Designing a minibinder against a RelE/ParE family toxin

The target is a type II toxin-antitoxin system RelE/ParE family toxin from Terriglobia bacterium.

Target sequence: MSRYSVSPQAVDDLFEIWRLIARDDEEVADRVESEFYELFDTLGRMPGLGHQRSDLTRNKVLFFPLYSYLIVYQPGVNPIRIVTIIHGRRNVKRVLKERL

Starting binder sequence: SRFLRKLREAIEEVAEEYDLDEESRDALLDVADAAARSDEQDRLAKRLFRLVFEFAVEQGVSPRTAAEYSRRFRKIFYRR

Modelled complex:
């Protein structure tokens, strides 16, 4: 049984991240997508590993970086829920208002 | 078309491997047919990618493995 679930938004985010990388190199895109899932499993084993960002949101989520992306997840449910993945160059606060 | 045949073939292979029920298999085929004919191909393709993922997870496949299955369809779509 998986230690994490992936929200519909996060699935779409992962597909878009894969597509952006795959334009240059499909093998790299495949590896990066796999790394996200490996990290999700690690976060499921250690839900407190991420950081709070009260400057970005008041919702009960934690943040964990991978490359230039920010994973947003709910640690207080079992299994943990991967809510969304946001590129660090975006206005993260604004994106979170749309997604949380 | 050759693209549609590749999509349908991939759906049948995944459906057989994970014993996908007939309703779920038919839903994937319907979306693939619609995507092949529509000027909304990106929207329908994204729906296909998500349904492949979701149906696999519903059958007890790990999200990581479900993503690998969806990846096959993403490669077919973007290589066309």
């Amino acid at each position: 049984m998986s230690r994490y679930s992936v929200s519909p938004q996060a699935v779409d985010d992962l597909f878009e991240i894969w597509r952006l990388i795959a334009r240059d190199d499909e093998e790299v895109a495949d590896r990066v997508e796999s790394e996200f899932y490996e990290l999700f499993d690690t976060l499921g084993r250690m839900p407190g590993l991420g950081h709070q960002r009260s400057d970005l949101t008041r919702n009960k989520v934690l943040f964990f970086p991978l490359y230039s992306y920010l994973i947003v997840y709910q640690p207080g449910v079992n299994p943990i829920r991967i809510v969304t993945i946001i590129h660090g160059r975006r206005n993260v606060k604004r994106v979170l208002k749309e997604r949380l | 078309s050759r693209f549609l045949r590749k999509l349908r073939e991939a759906i049948e292979e995944v459906a057989e491997e994970y014993d996908l029920d007939e309703e779920s298999r038919d839903a994937l085929l319907d979306v693939a047919d619609a995507a092949a004919r529509s000027d909304e191909q990106d929207r329908l393709a994204k729906r296909l990618f998500r349904l492949v993922f979701e149906f696999a997870v519903e059958q007890g496949v790990s999200p990581r493995t479900a993503a690998e299955y969806s990846r096959r369809f993403r490669k077919i779509f973007y290589r066309r």

All structures and binding outcomes here are computed predictions, not measurements.

1. Binder R50 forms a salt bridge with target D12. Would R50E disrupt binding? Result: Yes, predicted binding falls sharply. The model finds no reliable placement for the variant, plausibly because glutamate turns attraction to target D12 into repulsion. The starting design remains the reference, which changes only when a trial improves on it.

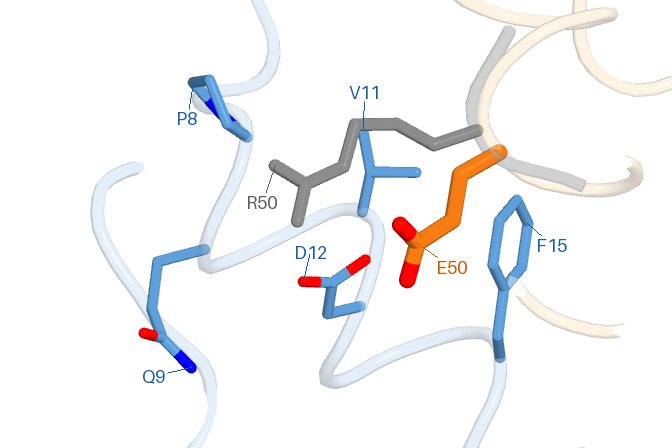
R50E overlaid on the reference pose, with the old side chain gray, the new one orange, and target residues including V11, D12 and F15 blue. Only one of the repeated predictions is pictured each time, with dashes for its possible hydrogen bonds; the discussion ignores those that don't recur across predictions.

2. Binder R79 pairs with target E26. Does R79A outperform the reference? Result: No, they are predicted to perform alike. Alanine makes no lasting contact, and binder K46 comes near the similarly charged target R19. The lost salt bridge seems dispensable, but the mutation is not kept.

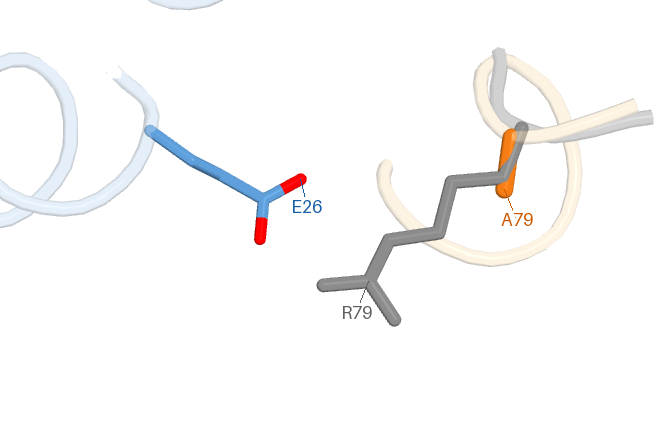
R79A beside target E26.

3. Binder K46 grazes target E16, F53 touches target V11, R64 meets target Y37 and pairs with E38, and Y78 rests against target W18 and R19. Would a variant with K46L, F53H, R64G and Y78R be preferred? Result: Yes, it is predicted to bind better and becomes the reference. L46 meets target F15, H53 keeps target V11, G64 makes a backbone hydrogen bond to target Y4, and binder P63 reaches target V6. R78 lies along target W18 and A22 and forms a salt bridge with E26. Added nonpolar contact and charge pairing may both help, though no mutation can be credited alone.

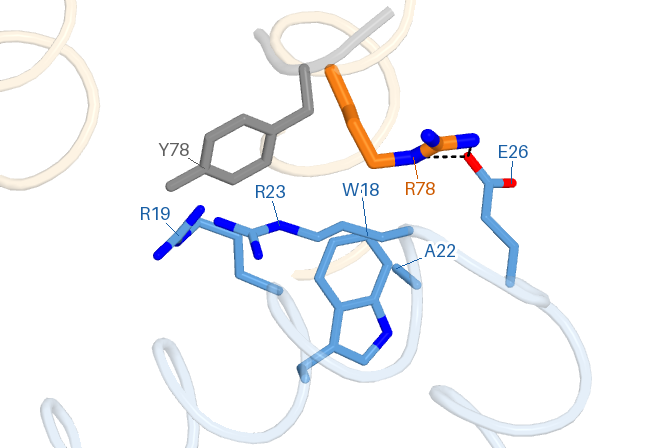
Y78R among target W18, R19, A22 and E26.

4. Binder R50 pairs with target D12, G64 hydrogen-bonds to target Y4, and R71 touches target W18 while bridging D30 and E33. If only improvements are worth making, does R50M with G64A and R71Q qualify? Result: It doesn't; predicted binding drops steeply. The binder shifts, putting M50 against target V6, V11 and Y37, and A64 against target E38. Q71 hydrogen-bonds to target D30, E33 and S34. Although binder R43 takes over target D12, the new contacts apparently cannot replace the original salt bridges.

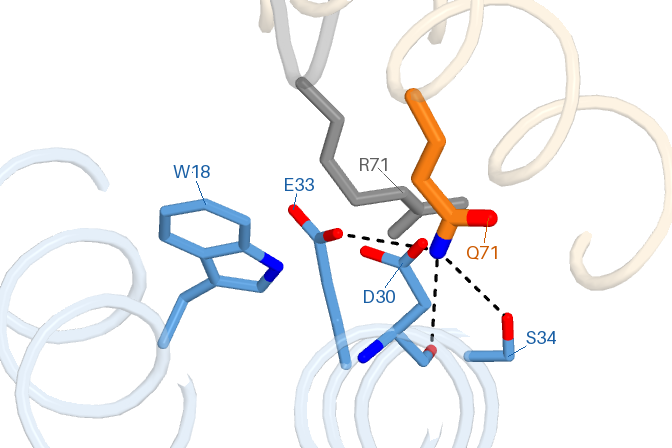
R71Q with target W18, D30, E33 and S34.

5. Binder P63 nestles against target S2, Y4, V6 and Y37. Does P63A raise, lower or preserve binding? Result: It greatly lowers predicted binding. No dependable bound arrangement emerges, so this particular reference may rely on the proline ring's contacts or rigidity.

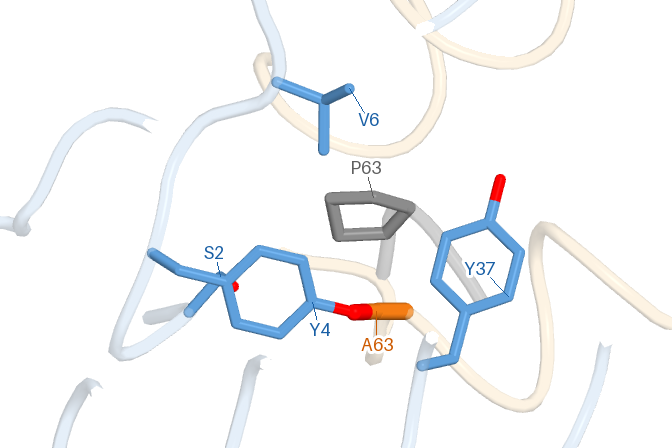
P63A with target S2, Y4, V6 and Y37.

6. Binder R50 pairs with target D12, R71 with target D30 and E33, and K75 with target D30, while P63 sits by target Y4 and Y37. Would R50K, P63K, R71S and K75E together disrupt binding? Result: Yes, severely, in the prediction. The variant's position is uncertain. Removing one positive charge and reversing another beside the target's acidic patch is a likely contributor.

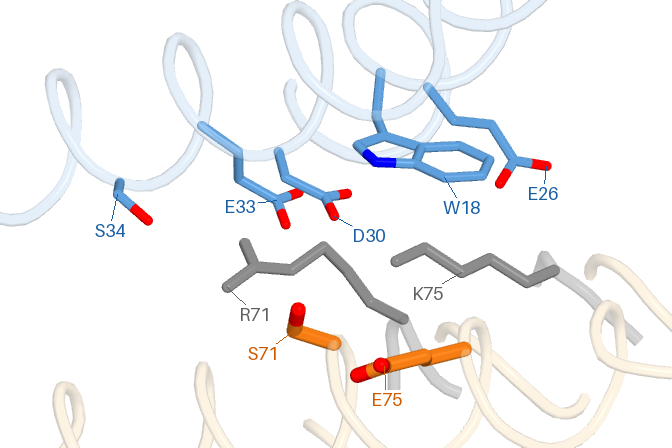
R71S and K75E overlaid on the reference pose, near target E26, D30 and E33.

7. Binder L46, F49 and R74 all touch target F15, and R74 also meets target W18 and pairs with E33. Does a variant with L46Q, F49L and R74N outperform the reference? Result: No, it is predicted to underperform by a wide margin. The model cannot settle on a complex, perhaps because the mutations strip both a salt bridge and nonpolar cover from target F15.

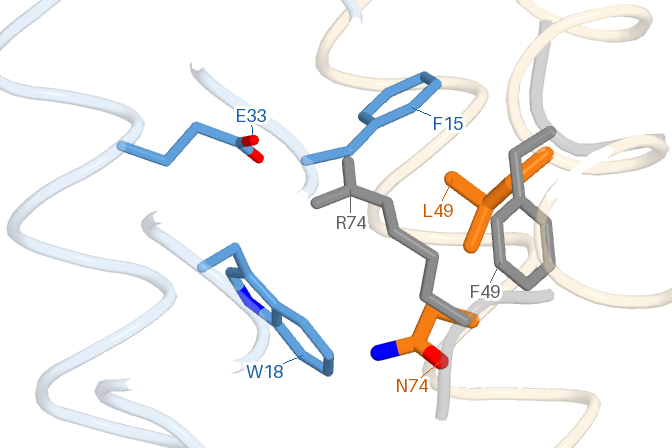
R74N and F49L overlaid on the reference pose, near target F15, W18 and E33.

8. Binder R50 contacts target D12, H53 target V11, P63 the patch around target Y4, and R78 target W18, A22 and E26. Would a variant with R50K, H53Y, P63A and R78Q be preferred? Result: No, the reference is expected to bind far better. The binder docks differently: K50 pairs with target D30 and E33, Y53 meets target F15, W18 and R19, and binder A63 and Q78 are left with little or no contact. Changing several anchors together probably undermines the original arrangement.

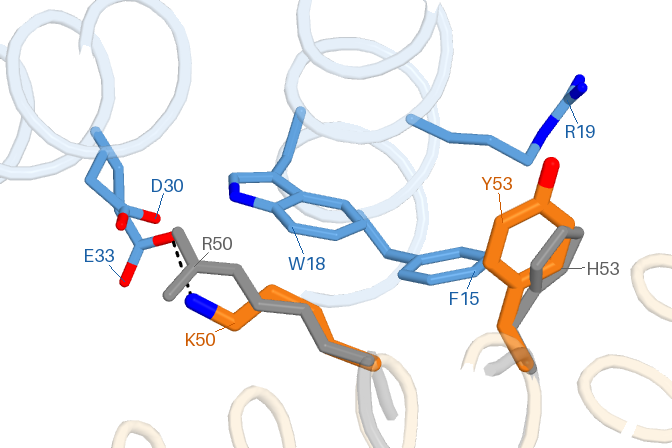
R50K and H53Y near target F15, W18, R19, D30 and E33, with the reference binder overlaid on the variant's pose.

9. Binder V57, in helix 3, has no stable contact with the target. Does V57E qualify as an improvement? Result: It qualifies; predicted binding goes up, and the mutation joins the reference. E57 makes no stable contact either. Elsewhere, binder D42 gains a salt bridge to target R19, and binder A45 meets target F15 as binder S70 leaves it. The effect seems indirect, and the contacts do not reveal its cause.

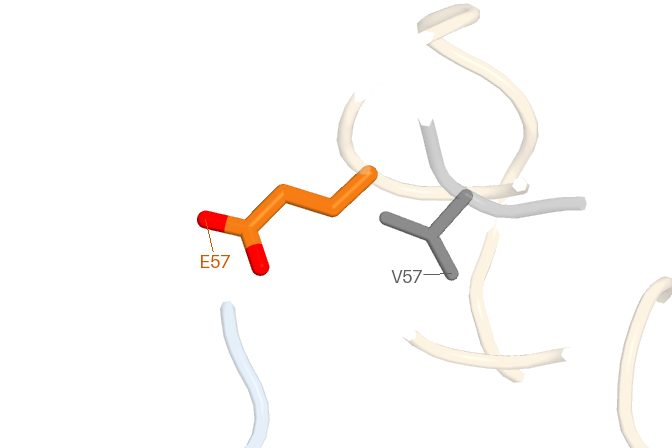
V57E, with no target residue close enough to be drawn.

10. Binder R78 lies along target W18, hydrogen-bonds to the backbone of target A22 and pairs with target E26. Does R78H raise, lower or preserve binding? Result: It lowers computed binding substantially. Histidine keeps the packing and hydrogen bond but loses the salt bridge, and binder D42 and A45 lose their contacts. A shorter, mostly neutral side chain appears to be a poor partner for target E26.

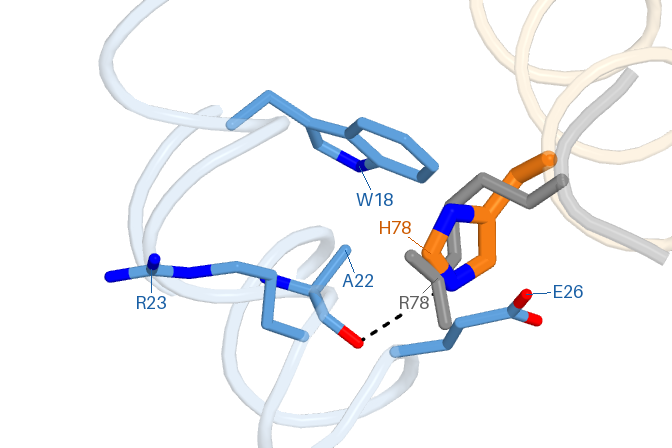
R78H with target W18, A22, R23 and E26.

11. Binder Q41 and L44 make no lasting target contact, while P63 touches target Y4, V6 and Y37. Would Q41N, L44F and P63A together disrupt binding? Result: No, they enhance predicted binding, and all three are carried forward. N41 and F44 stay off the target, and A63 retains target Y4 and Y37. Since P63A alone does badly in trial 5, the accompanying mutations or the earlier V57E may compensate, but the contacts do not explain the gain.

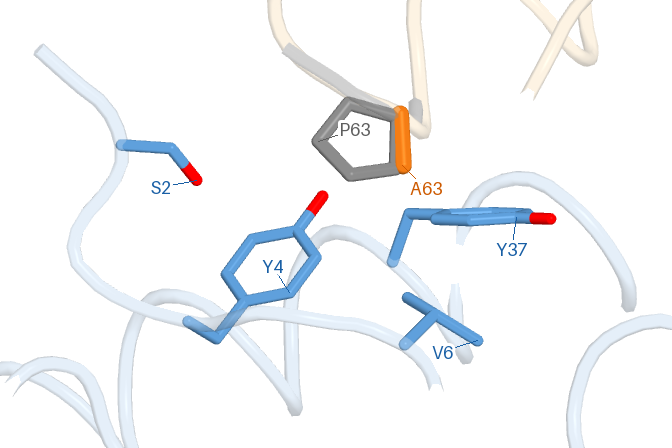
P63A beside target S2, Y4, V6 and Y37.

12. Binder F49 presses against target V11, L14 and F15. Does F49A outperform the reference? Result: No, it underperforms in the prediction. Alanine only brushes target V11, and binder H53 and G64 lose their hydrogen bonds to target Y37 and Y4. A methyl group is probably too small to cover this hydrophobic patch.

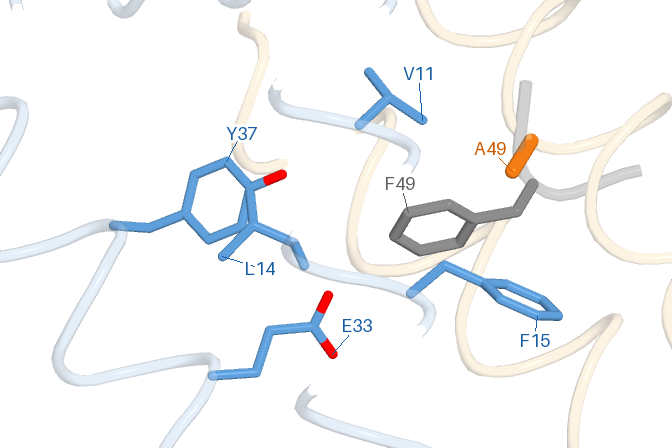
F49A facing target V11, L14 and F15.

13. Binder D42 pairs with target R19, L46 touches target D12 and F15, and R50 pairs with target D12. Would a variant with D42L, L46R and R50E be preferred? Result: No, the reference is predicted to bind better. L42 touches target R19 without a salt bridge. R46 pairs with target E16 but sits near target R19, and E50 faces target D12. These like-charge encounters likely outweigh the new pairing.

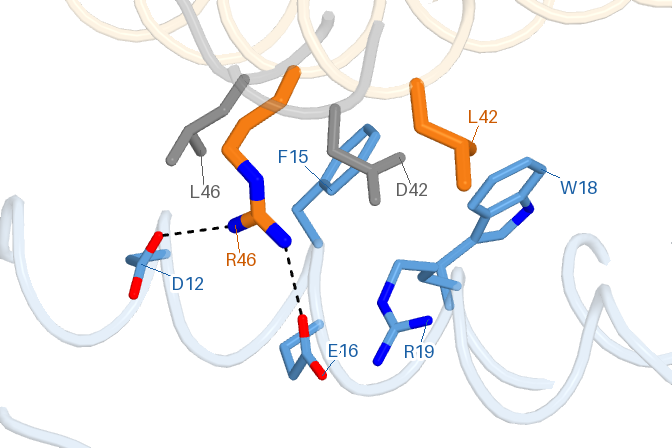
L46R and D42L with target D12, F15, E16 and R19.

14. Binder F49 covers target V11, L14 and F15, A63 touches target Y4 and Y37, and R71 and R74 share target E33, with R71 also bridging target D30. Does combining F49W, A63E, R71Q and R74H earn a place? Result: It doesn't; modelled binding falls a long way. No trustworthy placement is found. Losing both arginines is a plausible cause, though added bulk or negative charge could also matter.

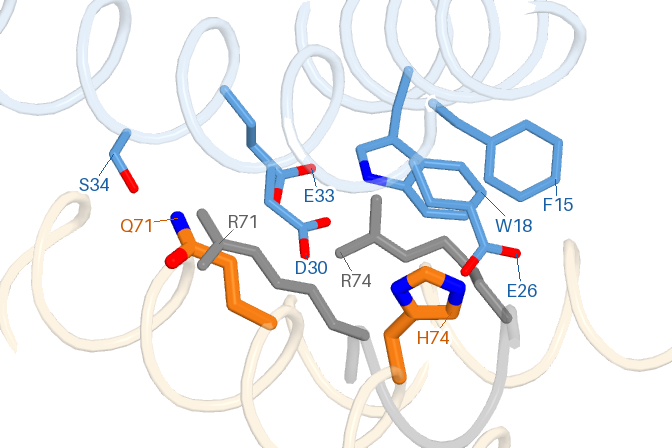
R74H and R71Q overlaid on the reference pose, near target F15, W18, D30 and E33.

15. With binder F49 still against target V11, L14 and F15, does F49E raise, lower or preserve binding? Result: It lowers predicted binding. Of those partners, glutamate keeps only target F15, and it approaches the negative target E33. As with alanine, lost hydrophobic contact is a likely cost, here perhaps joined by repulsion.

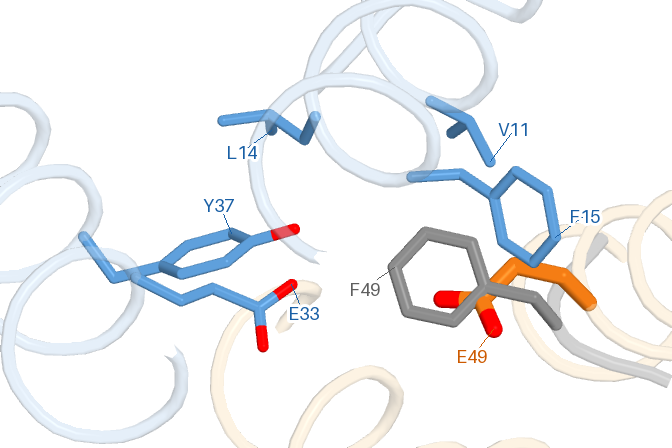
F49E with target V11, L14, F15 and E33.

16. Binder L46 touches target F15, while binder R74, K75 and R78 flank target W18 and pair with target E33, D30 and E26, respectively. Would L46V, R74H, K75R and R78N together disrupt binding? Result: Yes, predicted binding is badly disrupted. The binding arrangement is unresolved. Histidine and asparagine probably lack the reach and charge of the arginines they replace.

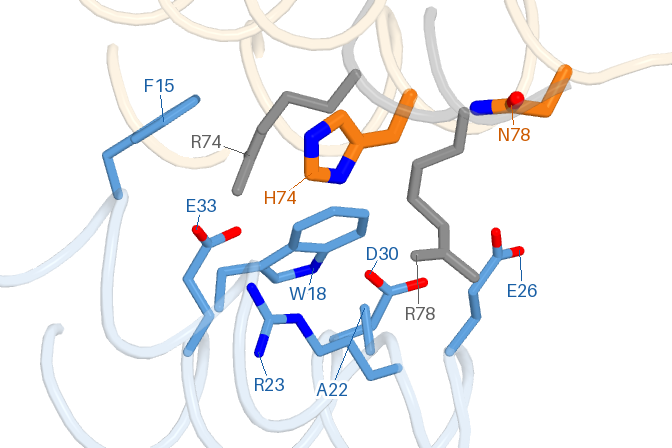
R78N and R74H overlaid on the reference pose, near target F15, W18, E26 and E33.

17. Binder R78 engages target W18, the backbone of target A22 and the charge of target E26. Does R78Q outperform the reference? Result: No, it is predicted to do far worse. Glutamine still touches target W18 and E26 but makes neither the salt bridge nor the backbone hydrogen bond. Together with R78H, this suggests that positive charge matters here.

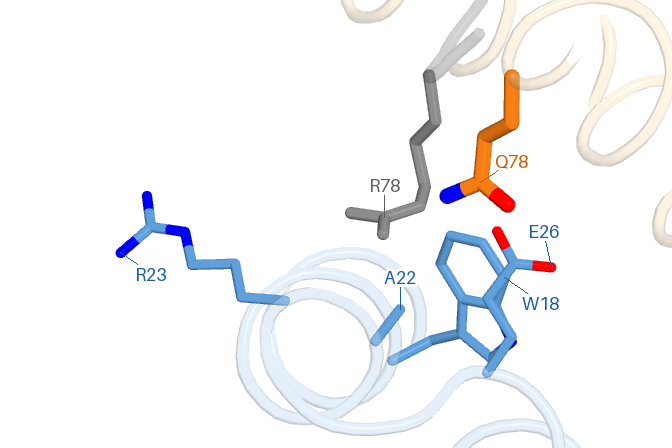
R78Q with target W18, A22, R23 and E26.

18. Binder A63 touches target Y4 and Y37, R74 pairs with target E33, and K75 with target D30. Would a variant with A63S, R74Q and K75R be preferred? Result: No, computed binding is much better for the reference. S63 keeps only target Y37, and Q74 rests on target F15 and W18 without a salt bridge. R75 pairs with target E26 and D30, apparently too little to offset these losses and the hydrogen bonds that binder G64 and R71 give up.

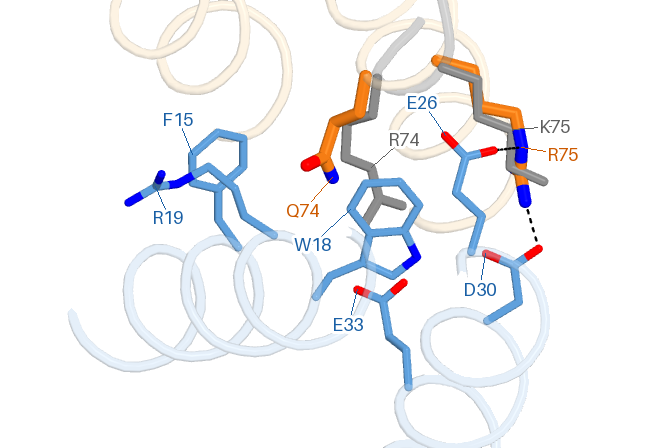
R74Q and K75R with target F15, W18, E26, D30 and E33.

The best design is the reference from trial 11, predicted to bind far better than the start. It carries Q41N, L44F, K46L, F53H, V57E, P63A, R64G and Y78R.

Final binder sequence: SRFLRKLREAIEEVAEEYDLDEESRDALLDVADAAARSDENDRFALRLFRLVHEFAEEQGVSAGTAAEYSRRFRKIFRRR

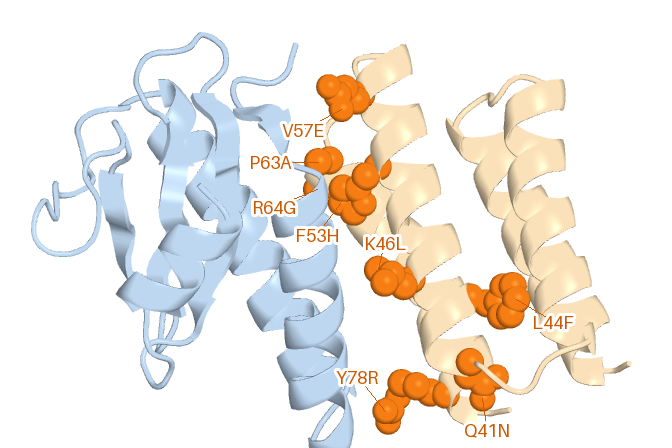
The final complex, with the target pale blue, the binder pale orange and side chains that differ from the start as orange spheres.

The predictions favor long, positive side chains on binder helix 4, where R71, R74, K75 and R78 meet the target's acidic E26, D30 and E33 around W18. The evidence is clearest for binder R78; the other three change only in combinations, and nearby R79 appears optional. Earlier in that helix, small A63, G64 and A67 fit against target Y4 and Y37, although alanine's success at position 63 depends on the rest of the binder.

On binder helix 3, the predictions favor a large hydrophobic F49 against target V11, L14 and F15, with nonpolar A45 and L46 alongside. Binder R50 and D42 supply opposite charges for target D12 and R19, and binder H53 hydrogen-bonds to target Y37. Binder E57 is also favored, despite making no direct contact. The changes to avoid, by these predictions, are shrinking or charging binder F49, neutralizing R78, placing an acid opposite target D12, and removing several salt bridges at once.